The starting design is a 79-residue minibinder that lays its third and fourth helices against a largely helical surface of its target, the DNA starvation/stationary phase protection protein from Pseudomonadota. All structures and binding effects described here are computed, not measured.

Target sequence: MSKKLVVEALKSVLADSYALYIKTQNYHWNVEGPSFNSLHLLFETQYTDLATAIDTVAELIRGLGEKAPGTFDAYNKLTTIKKGDENTPANKMVKELTEDQEKIIKTLQKALTAAQKAGDEVVAGFMIERQTAHRKAAWMLKSSI

Starting binder: GLTAKEALEEFADQYAEKYNAELGEKILKMFKKVEDYDLDEFIEILYGGLMQIDDPDDVEYFLDLMEEFLEEWEERRRR

Backbone model:
């Protein structure tokens, strides 16, 4: 029973992670302005970290005996992250991504709580690792405004 | 007190008013006709509701209620 709640939590983490990956990569391609170079590199660093995390989350779902969702439709249904607009000005890109980092931290907190209640220390540990990474990402973004 | 079902229904009323009326009503409807839903559908809808809660104490409370109700669900189906 608790295992099914942990799986559902991980699906939400996966969806938010993929949505944020796509959005950050979109903004990596399309950012313009006097801060182009620094933002271009910062966004690349952040979506590259997400790519590795996505694989680990999906494999945690598989290790719990369930199929990992793997379609655009599944992610769009589950994600709390709003899609990006490639025409967004650079300062607003940074503000949106900062807010999105804070959203996924909340998604991760719910997953951490579910894993702790289930006694799943492996999932809980990775949720904490992701919270650490996303807190740093949010700080880096806030400092770029 | 309240049974797990009654506690979830009371929380769903508060949820509908505070967060999302449409999803809150769906959750309430689900409890009135619980035999109409399979377990996976039930978990998906409830966790979707959890995702809209901002207060971490409410998140923990809702998770506790979900877990307790799901245990009651399994116990009923074993009979």

On binder helix 3, L39 and I43 rest against target K4, D40 forms a salt bridge with it, and Y47 covers target E8 and A9. Binder E44 pairs with target K77 but also lies near the like charge of target E8. Binder M51 meets target S12 and T107, and the backbone at L50, M51 and I53 hydrogen-bonds to target K110.

On binder helix 4, V59 touches target K110, L63 lies across target T113, A114 and K117, and E60 and D64 form salt bridges with target K117. Further along, binder M66, E67, L70 and E74 gather around target M1, S2 and L5. This design is the first reference, the running best from which each mutant is made.

The first mutant carries L39Y and L70R, and the predicted verdict is an equivalent binder. Y39 rests on target K4 as the leucine did, while R70 keeps target M1 and trades target L5 for S2. The salt bridges from binder D40 and E44 disappear, but new packing, including binder Y47 and L63 against target L5, may compensate. The reference stays.

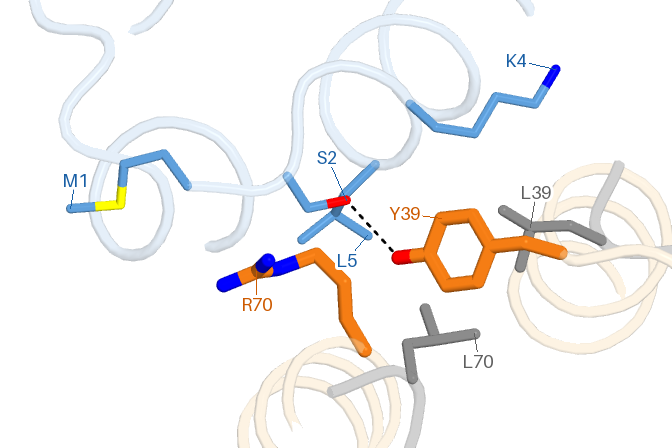
L70R and L39Y beside target M1, S2, K4 and L5, with old side chains gray, new ones orange and target residues blue. Here and below, any dashes link polar atoms that lie close in one sampled model; a bond that most other predictions lack is treated as absent in the text.

With L50N and F62A introduced, predicted affinity falls sharply. The mutant cannot be placed reliably on the target, so its contacts are unknown. In the reference, L50 binds target K110 through its backbone and F62 has no stable target contact, so these hydrophobic side chains may matter for the binder's own fold.

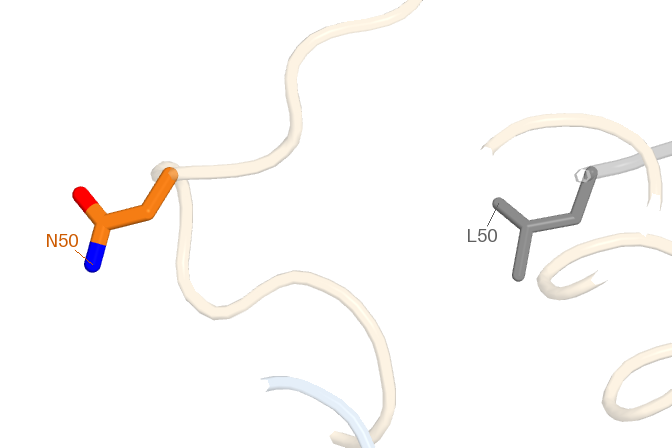
L50N overlaid on the reference pose, with no target residue near enough to draw.

The predicted change in binding for L50Q with L70V is a large decrease. No dependable complex emerges. Glutamine makes position 50 polar, and valine shortens a side chain that reached target M1 and L5, but the two effects cannot be separated.

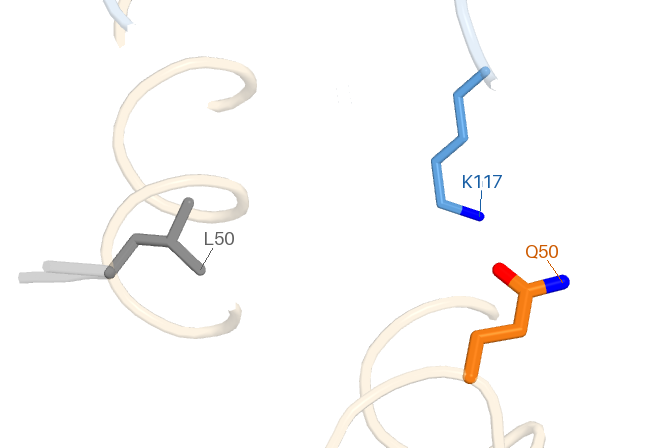
L50Q overlaid on the reference pose, with target K117.

The I43Y, L70V mutant is expected to bind less tightly than the reference. Y43 keeps target K4 but exchanges target E8 for L5, and V70 loses the leucine's hold on target M1 and L5. Binder E60 also stops packing against target K117. The shorter reach at position 70 may contribute, as may the bulk at 43.

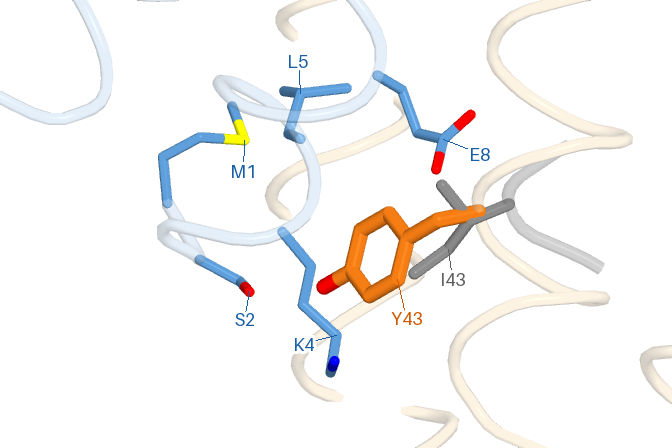
I43Y among target M1, S2, K4, L5 and E8.

For D40R with L50F, the computed verdict is a severely impaired binder. It has no well-defined position on the target. Arginine puts a positive charge where D40 paired with target K4, and phenylalanine may crowd the end of helix 3; either could be responsible.

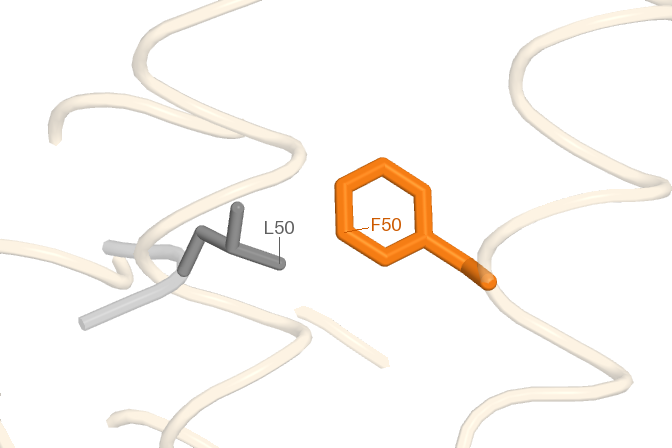
L50F overlaid on the reference pose, with no target residue within drawing range.

With L39V and I43R in place, modelled affinity drops steeply, and the binding geometry becomes uncertain. Both original side chains lie against target K4. Valine offers less reach, and arginine plausibly brings repulsion to a spot where isoleucine supplied nonpolar contact.

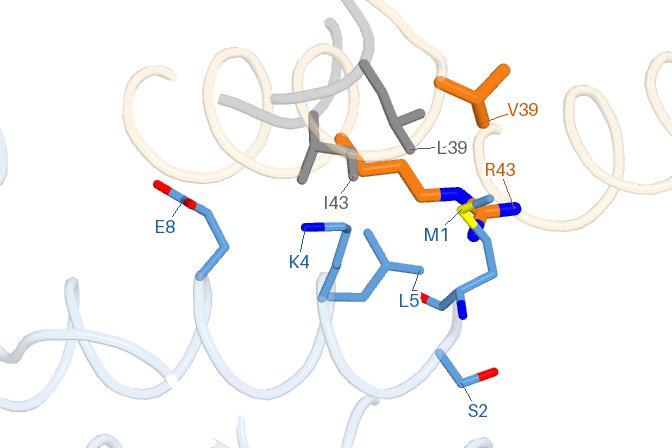
I43R and L39V overlaid on the reference pose, near target M1, S2, K4, L5 and E8.

Q52H with E74Q gives a large decrease in predicted binding. No trustworthy arrangement is found, although in the reference Q52 only grazes target K110 and E74 simply rests against target M1. These modest contacts do not explain so large a loss.

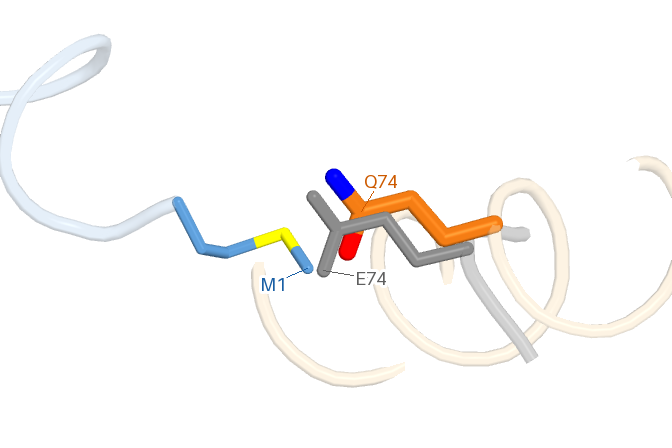
E74Q beside target M1.

The L50V, E60S mutant is predicted to bind far more tightly than the reference. V50, on helix 3, keeps the backbone hydrogen bond to target K110 and now also packs against that lysine, whose long hydrocarbon stem suits a nonpolar neighbor. On helix 4, S60 replaces the glutamate's salt bridge and packing with a hydrogen bond to the same target K117. A closer fit around these lysines may explain the gain, though neither substitution is tested alone. Both are carried forward in the new reference.

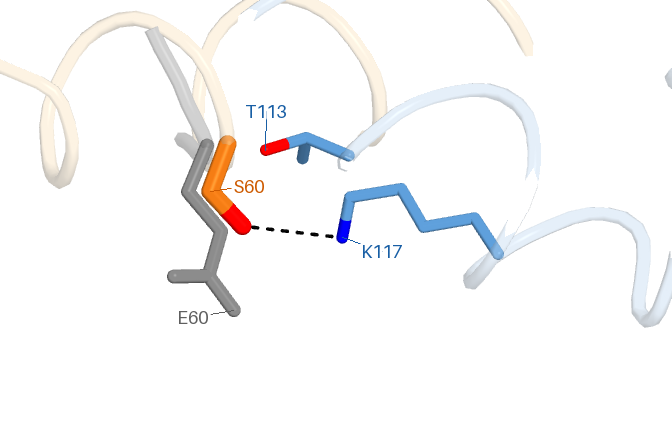
E60S with target T113 and K117.

P56E with E67D yields a binder predicted to be equivalent. E56 reaches target Q109, where proline had no lasting contact. D67 keeps a hydrogen bond to target S2, adds one to its backbone, and shifts its packing from target M1 to L5. The added contacts bring no evident benefit, and neither substitution is kept.

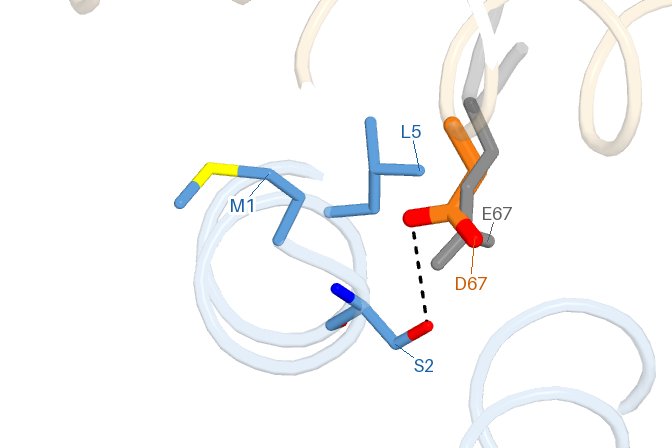
E67D with target M1, S2 and L5.

With T3S and E44A introduced, computed affinity falls. Binder position 3, in a loop, makes no consistent target contact with either side chain. A44 gives up the salt bridge to target K77 and only brushes target E8. The first mutant lost that bridge at no net cost, however, so the contacts leave the cause unsettled.

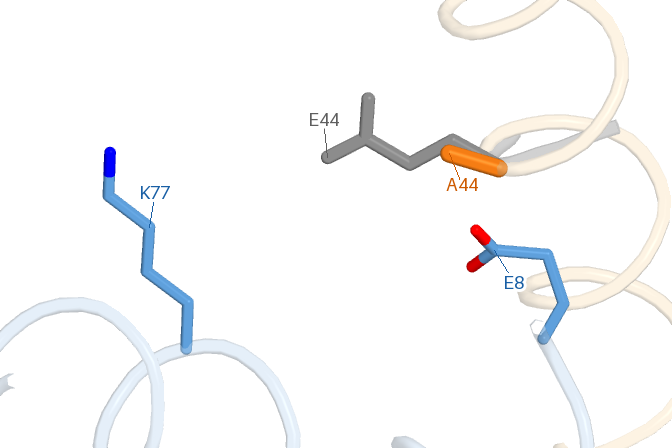
E44A with target E8 and K77.

For L63R with L70Q, the expected change in binding is a steep decrease. The mutant finds no convincing seat on the target. Both leucines provided nonpolar contact, L63 across target T113, A114 and K117 and L70 against target M1. An arginine near target K110 and K117 would probably also be repelled.

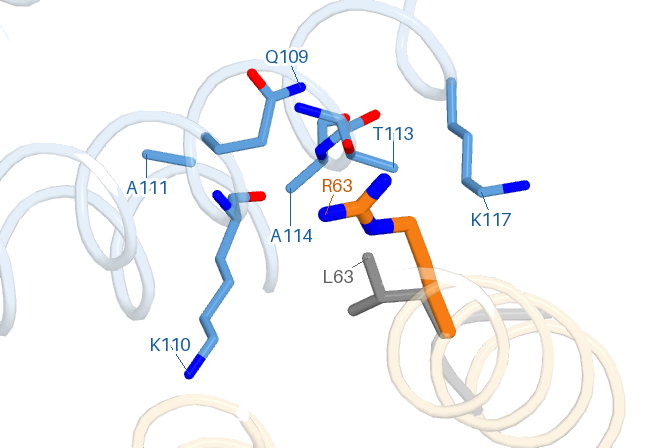
L63R overlaid on the reference pose, with target Q109, K110, A111, T113, A114 and K117.

The V50D, L63M mutant is modelled as binding far less tightly than the reference, and its placement is unresolved. Aspartate puts a charge where valine packed against target K110, and it may be too costly to shield from water even beside a lysine. Methionine keeps position 63 nonpolar but changes its shape, so it could share the blame.

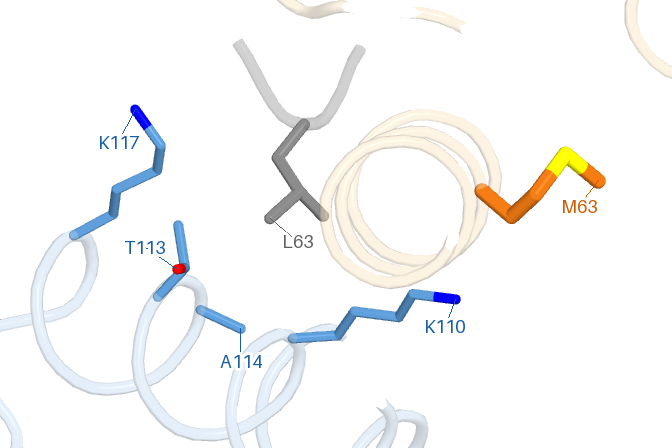
L63M overlaid on the reference pose, with target K110, T113, A114 and K117.

For Y47W with I53A, the predicted verdict is a greatly impaired binder. W47 retains target E8 and A9, reaches target K110 and hydrogen-bonds to target S12. A53 keeps the loop's backbone bond to target K110, while binder E44 loses its bridge to target K77. The contacts explain this poorly; strain from the larger ring or lost support for the loop are possibilities.

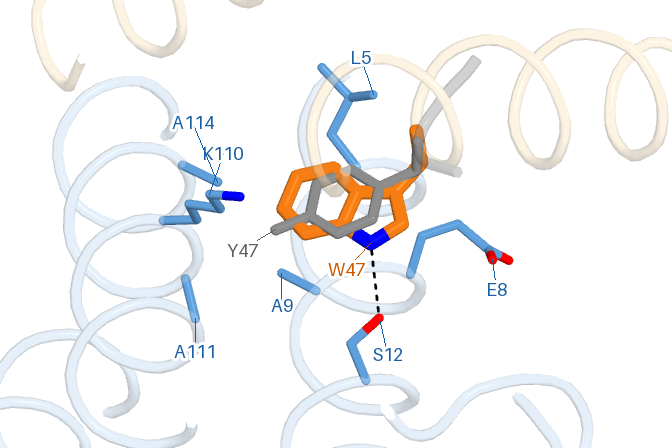
Y47W among target L5, E8, A9, S12, K110, A111 and A114.

With D40L and E71L introduced, predicted affinity falls a long way, and no reliable complex is obtained. E71 had only glancing contact with target M1, whereas D40 paired with target K4. As with D40R, losing an acid near that lysine is a reasonable suspect, though not an isolated one.

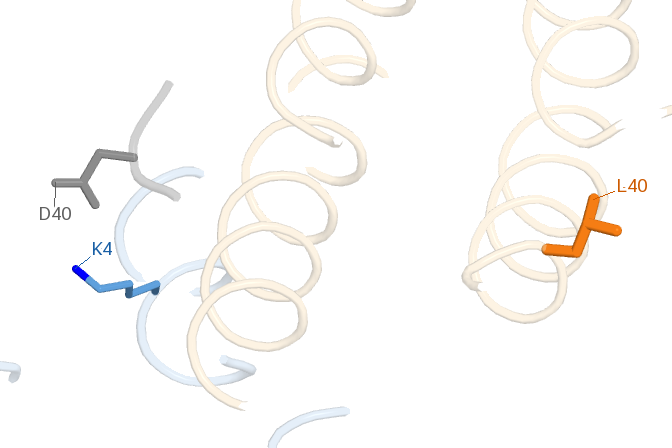
D40L overlaid on the reference pose, beside target K4.

L39F with E44M brings a decrease in computed binding. In the current reference L39 touches target M1 and K4, and F39 keeps only the lysine. M44 cannot form the salt bridge to target K77 and scarcely reaches target E8. Neither new hydrophobic side chain appears to gain useful packing.

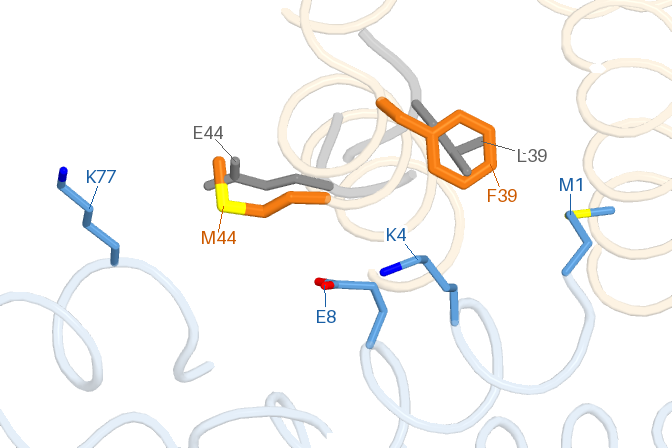
E44M and L39F with target M1, K4, E8 and K77.

The F31V, E44A mutant is predicted to bind more tightly than the reference. Position 31, on binder helix 2, has no persistent target contact before or after. A44 again loses target K77 and just skims target E8, while binder L39 lets go of target K4 and binder I43 of target E8. Since E44A fared worse alongside T3S, the partner substitution seems to matter, perhaps through packing inside the binder; the contacts do not explain the gain. This mutant becomes the reference.

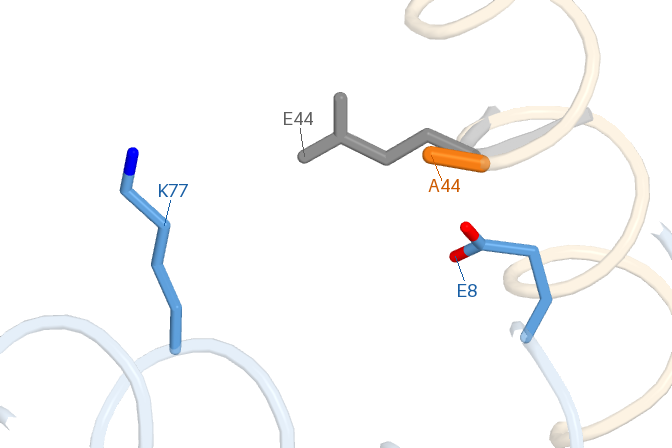
E44A shown beside target E8 and K77.

The best design overall therefore carries F31V, E44A, L50V and E60S. It is predicted to bind far better than the starting design, with a confidently modelled interface.

Final binder: GLTAKEALEEFADQYAEKYNAELGEKILKMVKKVEDYDLDEFIAILYGGVMQIDDPDDVSYFLDLMEEFLEEWEERRRR

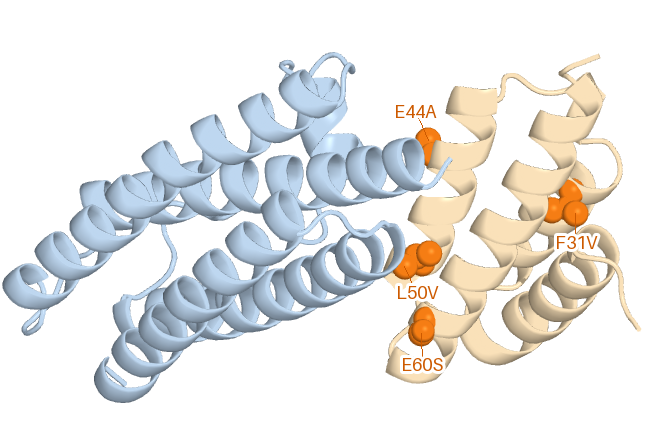
The whole final complex, with the target pale blue, the binder pale orange and side chains that differ from the start as orange spheres.

The predictions favor a binder that engages target K4, K110 and K117 through both polar bonds and nonpolar packing. Target K110 takes backbone hydrogen bonds from binder positions 50, 51 and 53, with compact valines at 50 and 59 against it. Target K117 is served by serine at 60, an acid at 64 and leucine at 63, and target K4 by an acid at 40 and isoleucine at 43. Binder Y47 and M51 fill the middle, while L39, M66, L70, E74 and a hydrogen-bonding acid at 67 cover the target's N-terminal end. The salt bridge to target K77 is dispensable, at least alongside F31V.

Because all substitutions come in pairs, the cautions are provisional. The predictions disfavor arginine at binder positions 40, 43 and 63 near the target's lysines, polar or aromatic side chains at 50, and valine at 70. They also disfavor larger aromatic residues at 43 and 47, even where these make new contacts.